# Single-residue edits to a nanobody against a cyanobacterial acyl carrier protein

A methionine on a helix of the target, an acyl carrier protein from Cyanophyceae, lies at the center of the nanobody's modelled binding site. All structures and changes in binding described here come from computation, and no measurement confirms them.

Target sequence: MSNQPLTTLEKSTITSEIVSLILANVRDIAEEQDIEISDNLDENTPLFGKHGLFDSLGLVSLVVAVEEAIADKYGVTVSLADEKAMSQKHSPYRNISSLAEYASSLIPTET

Starting nanobody: QVQLQESGGGLVQAGGSLRLSCAASGNSDDLDNIGWYRQAPGKEREFVAAIFEDGFTLYADSVKGRFTISRDNAKNTVYLQMNSLKPEDTAVYYCASGGLEYWGQGTQVTVSS

Predicted complex (target, then binder):
């Protein structure tokens, strides 16, 4: 048996994990909605707006899926499309990276 | 720096409509998100609706289906179309920039029964 010390996740590590969760859900929802996605899908991929992958229904579907994935992985309930999200200076929904950064900011990081 | 100016308030009968305007000027980085808030006498200010530059919107449950927020980025102006107005919608309506850092002076909406 190995005795490894408990490690504390850094915020940047949590953000990277959430990027992966979002990427997986983007692929699932795009498949469901017959949206063709590029092989170059990455954290800079726009989600909503002029060049975004999704309309409003698709974005809401993604947000709900990501909220559920965060609850499963981190044991916390977050809301990614509420008054707080809409009062941000810049849109959390611009691209995958901005959604991941916003979601990460809502996850407690106790050591 | 951002300046916000509301207009379009007034007195209207229940069931009527009003269209509010929020004219914004200043640094474009501060104008990505613009929202409407309202405050009735003796109550806390509450969220009504918001819109980002990319067109994504959110509404409070109390106004969903009756109010429509829209945006003309060329004019830096955000609109709130208020339909099927109720006496409970009576309030001072404010527009605010993202981060809630900049606020207009407010416009009174009064809905009489």
């Amino acid at each position: 048996m190995s005795n490894q010390p408990l490690t504390t996740l850094e915020k940047s590590t949590i953000t990277s994990e959430i990027v992966s969760l979002i990427l997986a859900n983007v692929r699932d929802i795009a498949e469901e909605q017959d949206i063709e996605i590029s092989d170059n899908l990455d954290e800079n991929t726009p989600l909503f707006g002029k060049h975004g992958l999704f309309d409003s229904l698709g974005l809401v579907s993604l947000v709900v899926a990501v909220e559920e994935a965060i609850a499963d992985k981190y044991g916390v309930t977050v809301s990614l499309a509420d008054e707080k999200a809409m009062s941000q200076k810049h849109s959390p929904y611009r691209n995958i990276s901005s959604l991941a950064e916003y979601a990460s900011s809502l996850i407690p990081t106790e050591t | 720096q951002v300046q916000l100016q509301e207009s379009g308030g007034g007195l209207v009968q229940a069931g009527g409509s009003l269209r509010l305007s929020c004219a914004a000027s200043g640094n474009s980085d501060d104008l990505d998100n613009i929202g409407w808030y309202r405050q009735a006498p003796g109550k806390e200010r509450e969220f009504v609706a918001a819109i980002f530059e990319d067109g994504f919107t959110l509404y409070a449950d109390s106004v969903k289906g009756r109010f429509t927020i829209s945006r003309d980025n060329a004019k830096n102006t955000v609109y709130l179309q208020m339909n099927s107005l109720k006496p409970e919608d009576t309030a001072v309506y404010y527009c605010a920039s993202g981060g809630l850092e900049y606020w207009g002076q407010g416009t009174q909406v009064t809905v009489s029964s």

Numbering is sequential along each chain, not by an antibody scheme. The binder's A50, F52, F56 and L58, all in CDR2, surround target M86. CDR1 faces the target loop from Q88 to R94, while CDR3 meets target S87. Each trial edits the reference, the best design so far, and is compared with it.

## Trial 1: F56E

F56E in CDR2 leaves predicted affinity about the same, and the edit is not kept. The phenylalanine lies against target F48, L59, M86 and Y93, whereas glutamate reaches only F48 and Y93. Nearby contacts rearrange, with binder F52 gaining target A85, which may offset the lost nonpolar surface.

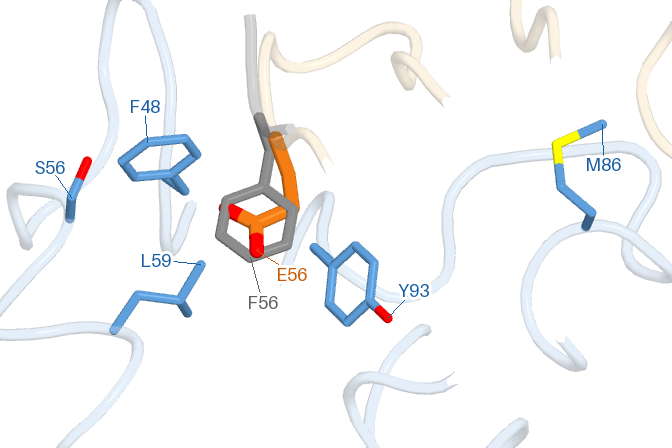
F56E beside target F48, L59, M86 and Y93, with the old side chain gray, the new one orange and target residues blue. Throughout, dashed lines are the polar contacts of just the one model drawn; the description keeps to bonds found in a majority of the models.

## Trial 2: E101D

With E101D in CDR3, the design performs about equally in silico, so the reference stands. The edit shortens the side chain but preserves its charge, and neither acid makes a lasting contact with the target.

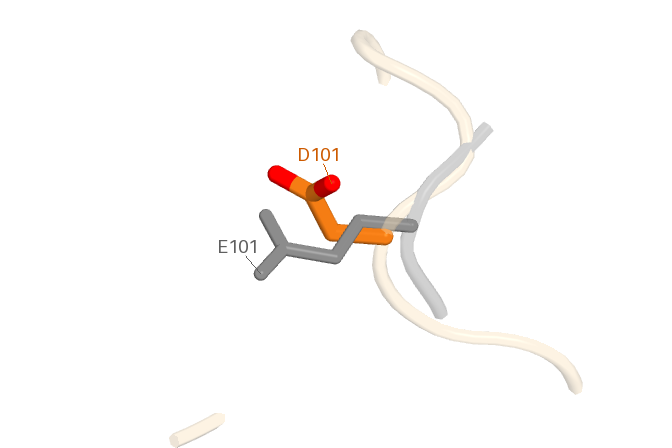
E101D, with no target residue near enough to draw.

## Trial 3: A50R

A50R in CDR2 gives a far poorer predicted binder and is dropped. The alanine rests against target M86, while the arginine variant cannot be placed reliably on the target. A long, charged side chain probably does not fit this close, nonpolar contact.

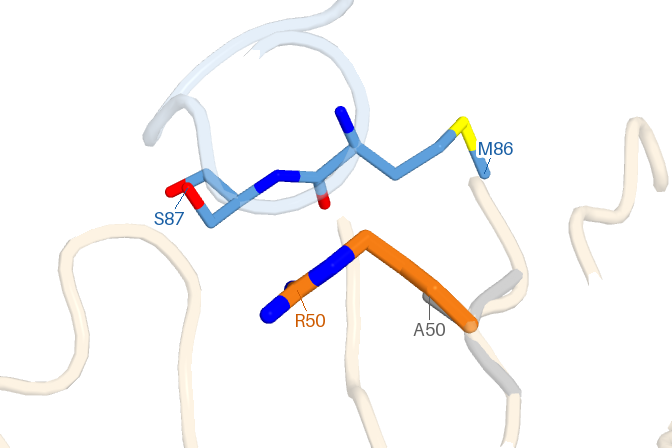
A50R laid onto the earlier design's pose, beside target M86 and S87.

## Trial 4: G99S

G99S in CDR3 greatly underperforms in silico and is discarded. The glycine backbone forms a hydrogen bond with the backbone of target S87. With serine, no dependable binding arrangement emerges. So close an approach may need glycine's small size or flexibility.

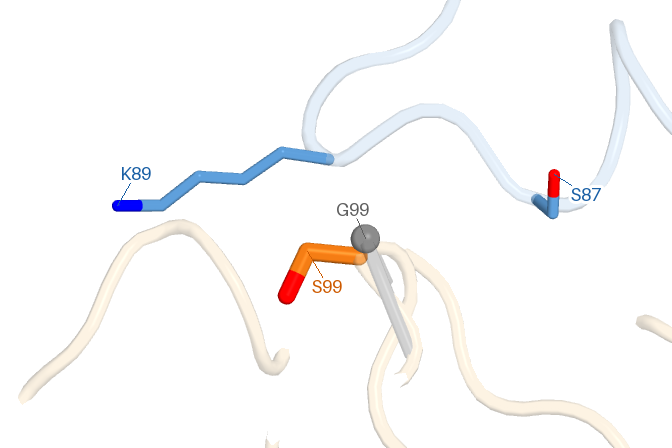
G99S laid onto the earlier design's pose, beside target S87 and K89.

## Trial 5: D54E

After D54E in CDR2, predicted affinity increases sharply, and this design becomes the reference. Aspartate only rests on target F48. Glutamate keeps that contact and adds a hydrogen bond to target S91 and a salt bridge with target R94. The extra methylene apparently brings the carboxylate within reach of this loop. Elsewhere, binder D29 pairs with target K89, while binder D32 and G99 lose hydrogen bonds to target H90 and S87, respectively.

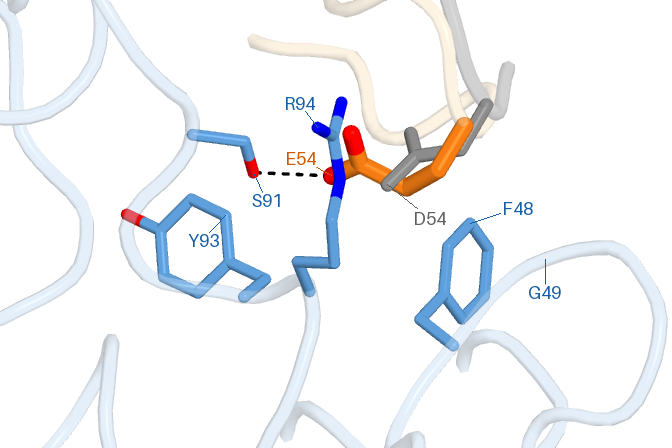
D54E beside target F48, S91, Y93 and R94.

## Trial 6: F52L

F52L in CDR2 makes little difference to predicted affinity and is not retained. The ring covers target M86, S91, P92 and Y93. Leucine gives up S91 and P92 but still meets M86 and Y93, suggesting that an aliphatic group can supply the essential hydrophobic contact.

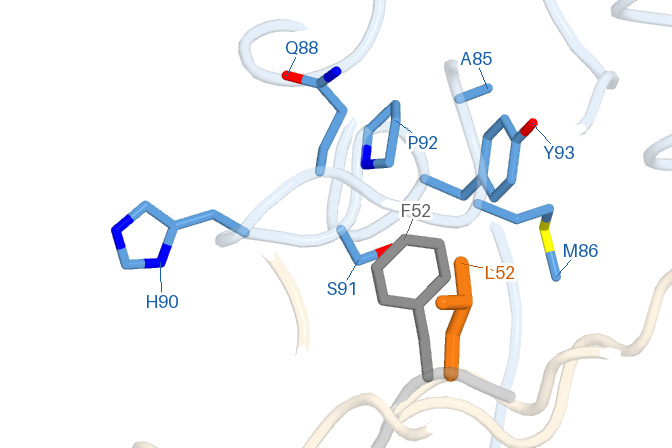
F52L beside target M86, S91, P92 and Y93.

## Trial 7: F52H

The F52H variant is a much poorer predicted binder, and phenylalanine stays. Histidine loses target P92 but still touches M86, S91 and Y93, adding hydrogen bonds to S91 and the M86 backbone. Those bonds may not repay the cost of stripping water from a polar ring where the nonpolar leucine is tolerated.

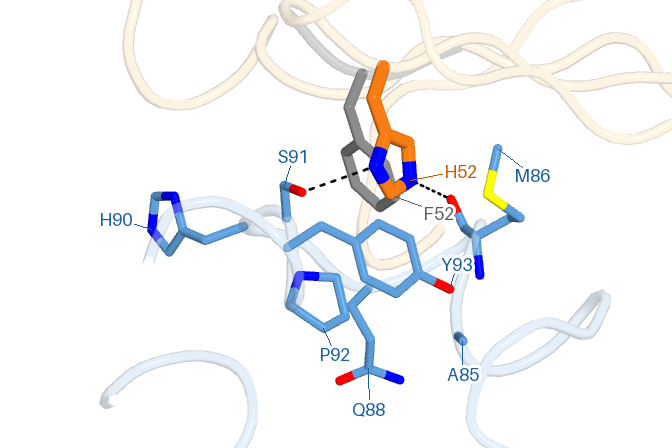
F52H beside target M86, S91, P92 and Y93.

## Trial 8: E54W

E54W roughly matches the reference in silico and does not replace it. Glutamate's bonds to target S91 and R94 disappear, and the binder shifts on the target. Tryptophan spreads over target F48, L59, V60, V63, A81 and Y93, and its backbone bonds to target S56. Broad hydrophobic contact appears to compensate for the polar interactions, though in a different pose.

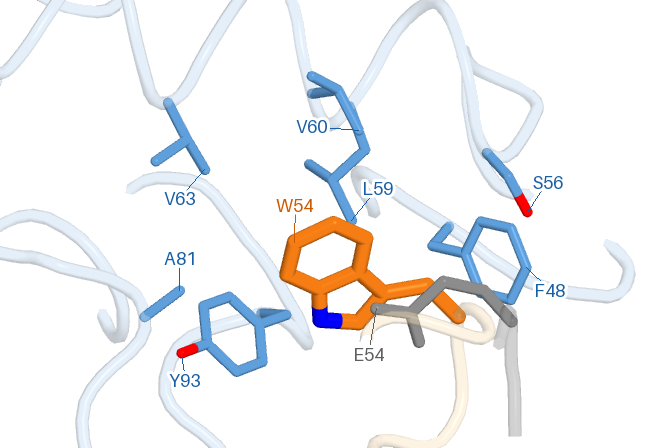
E54W beside target F48, L59, V60 and Y93, with the old binder laid onto the new pose.

## Trial 9: G55F

Predicted affinity decreases steeply with G55F in CDR2, and the edit is set aside. Glycine only grazes target F48. The new ring lies against it, but neighboring binder E54 loses its own contact there. The substitution may distort a turn that relies on glycine.

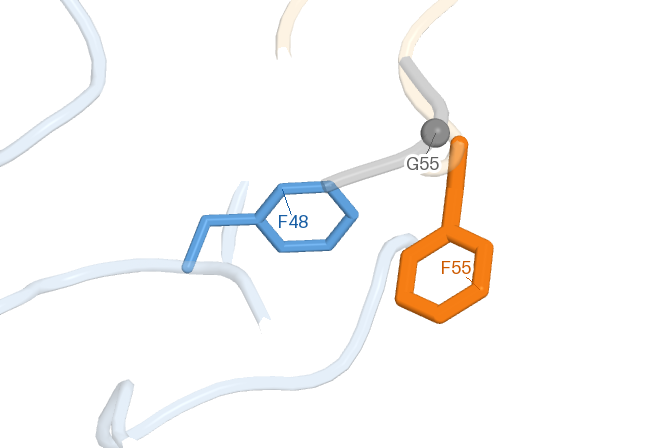
G55F beside target F48, with the old binder laid onto the new pose.

## Trial 10: F56I

F56I is a comparable predicted binder, leaving the reference unchanged. Isoleucine retains target L59 and Y93 but lets go of F48 and M86. Binder F52 and E54 gain target A85 and Y93, respectively, so neighbors may again make up for the missing ring.

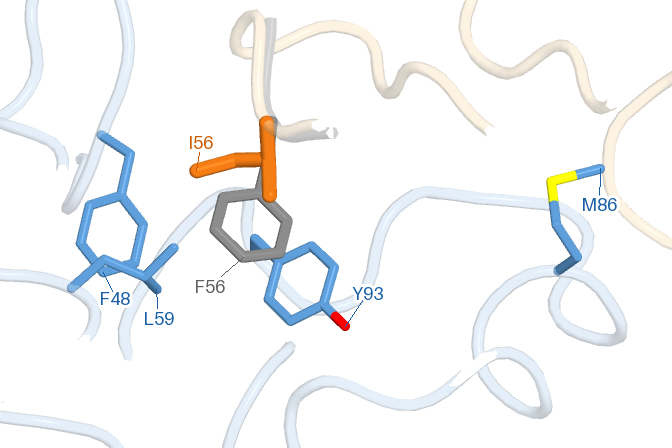
F56I beside target F48, L59, M86 and Y93.

## Trial 11: E101S

E101S outperforms the reference in silico and is carried forward with D54E. Neither glutamate nor serine steadily touches the target, so direct contacts do not explain the gain. Because aspartate makes no difference here, removing negative charge near an acidic target may be what helps. Elsewhere, binder N33, F52 and E54 gain contact with target S91, A85 and Y93, respectively, while some CDR1 polar bonds lapse.

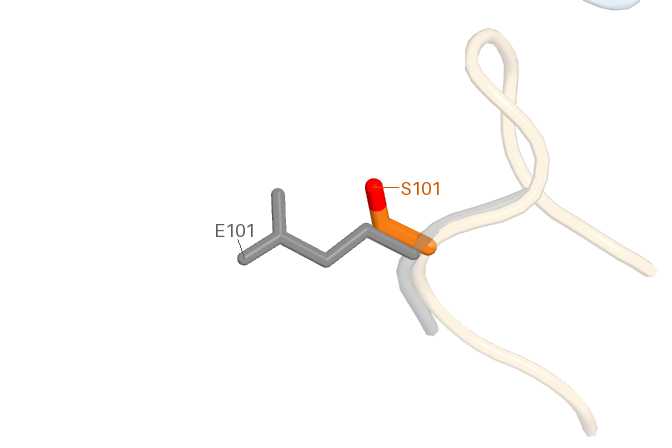
E101S, with no target residue close enough to show.

## Trial 12: F56L

F56L yields a poorer predicted binder and is not adopted. In this reference, the ring contacts target F48, L59, V60 and Y93, and leucine keeps all but V60. That loss may matter, but glutamate and isoleucine shed contacts without penalty in earlier references, so the contacts do not fully account for the result.

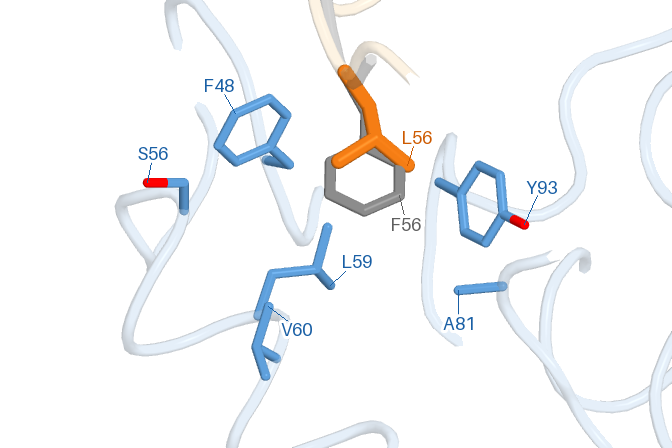
F56L beside target F48, L59, V60 and Y93.

## Trial 13: D32L

Predicted affinity increases with D32L in CDR1, which joins the reference. Aspartate forms a salt bridge with target R94, whereas leucine has no persistent target contact. Binder D30 also loses its pairing with target K89, while binder E53 gains a hydrogen bond to the target S91 backbone. The benefit is presumably indirect, perhaps from less crowding of acidic groups near R94.

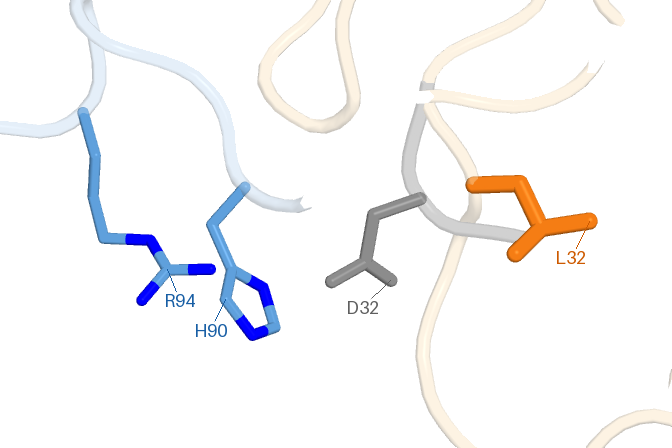
D32L beside target H90 and R94.

## Trial 14: E54N

E54N underperforms in silico by a wide margin, so glutamate remains. Here glutamate lies on target F48 and Y93 and bonds to S91. Asparagine keeps F48 and bonds to the Y93 backbone but loses S91, as does binder E53. With aspartate also disfavored and tryptophan tolerated, reach seems to matter more than charge alone.

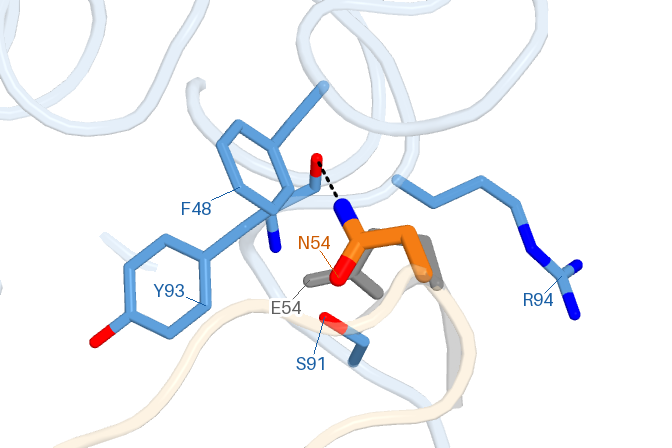
E54N beside target F48, S91, Y93 and R94.

## Trial 15: F52G

F52G causes a large decrease in predicted affinity and is not kept. The ring spans target A85, M86, S91, P92 and Y93, while glycine merely brushes M86. Binder G99 also loses its backbone bonds to target M86 and Q88. Removing the side chain probably leaves a hollow that phenylalanine or leucine fills.

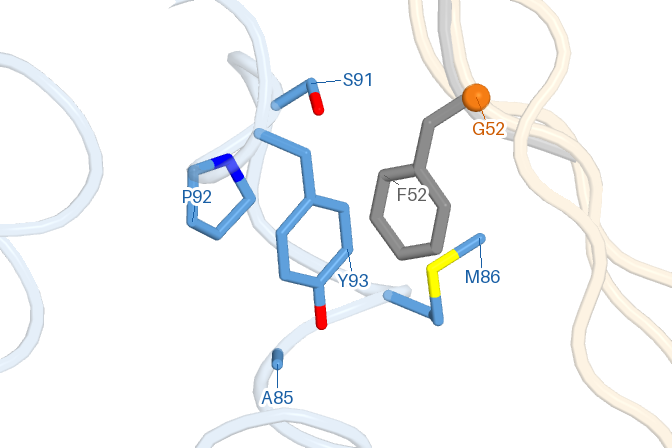
F52G beside target A85, M86, S91, P92 and Y93.

## Trial 16: G55A

The G55A design is a far poorer predicted binder, and glycine is retained. Alanine makes only glancing contact with target F48 and S56. As with G55F, binder E54 comes away from target F48. A penalty for even a methyl group suggests that the turn needs a backbone geometry favored by glycine.

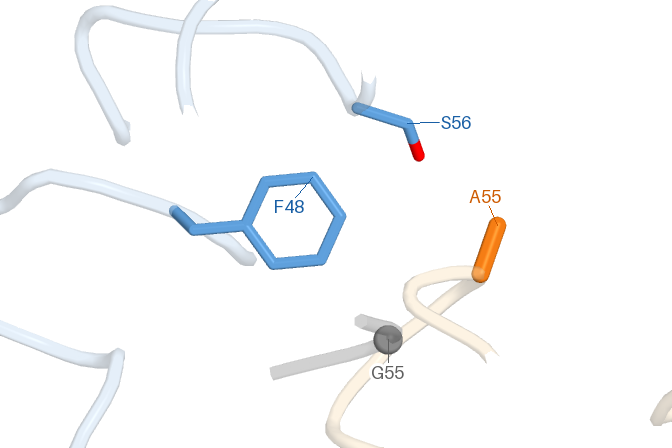
G55A beside target F48 and S56.

## The resulting design

The best design combines D54E, E101S and D32L. It is a far better predicted binder than the start, and its interface is modelled with confidence.

Final nanobody: QVQLQESGGGLVQAGGSLRLSCAASGNSDDLLNIGWYRQAPGKEREFVAAIFEEGFTLYADSVKGRFTISRDNAKNTVYLQMNSLKPEDTAVYYCASGGLSYWGQGTQVTVSS

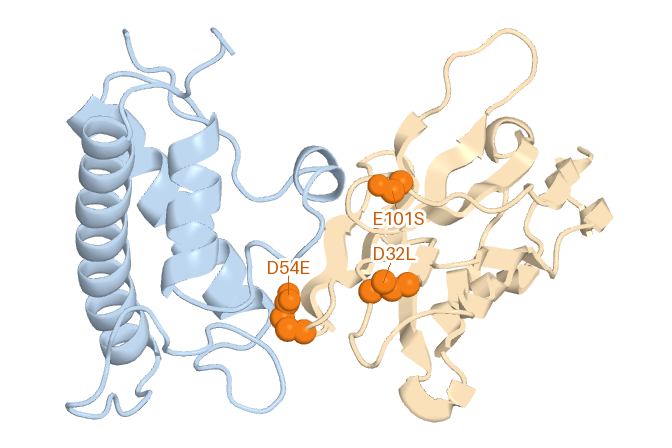
The final complex, with the target pale blue, the binder pale orange and side chains that differ from the start shown as orange spheres.

## What the target wants from a binder

The predictions favor close, nonpolar packing around target M86. Binder position 52 needs a sizeable hydrophobic side chain, phenylalanine or leucine, against M86 and Y93, and alanine suits position 50. Binder F56 covers target F48, L59, V60 and Y93, although this position is more forgiving.

Position 54 favors a long side chain: glutamate reaches target S91, and tryptophan does about as well in a shifted pose. In the final model, binder E53 supplies the salt bridge to target R94. Glycine is preferred at binder position 55, beside target F48, and at 99, whose backbone bonds to target M86 and Q88.

The predictions disfavor arginine at binder position 50, histidine or glycine at 52, short polar residues at 54, added bulk at 55 or 99, and leucine at 56. At 32 and 101, leucine and serine are favored over the original acids, even though neither holds a steady contact with the target.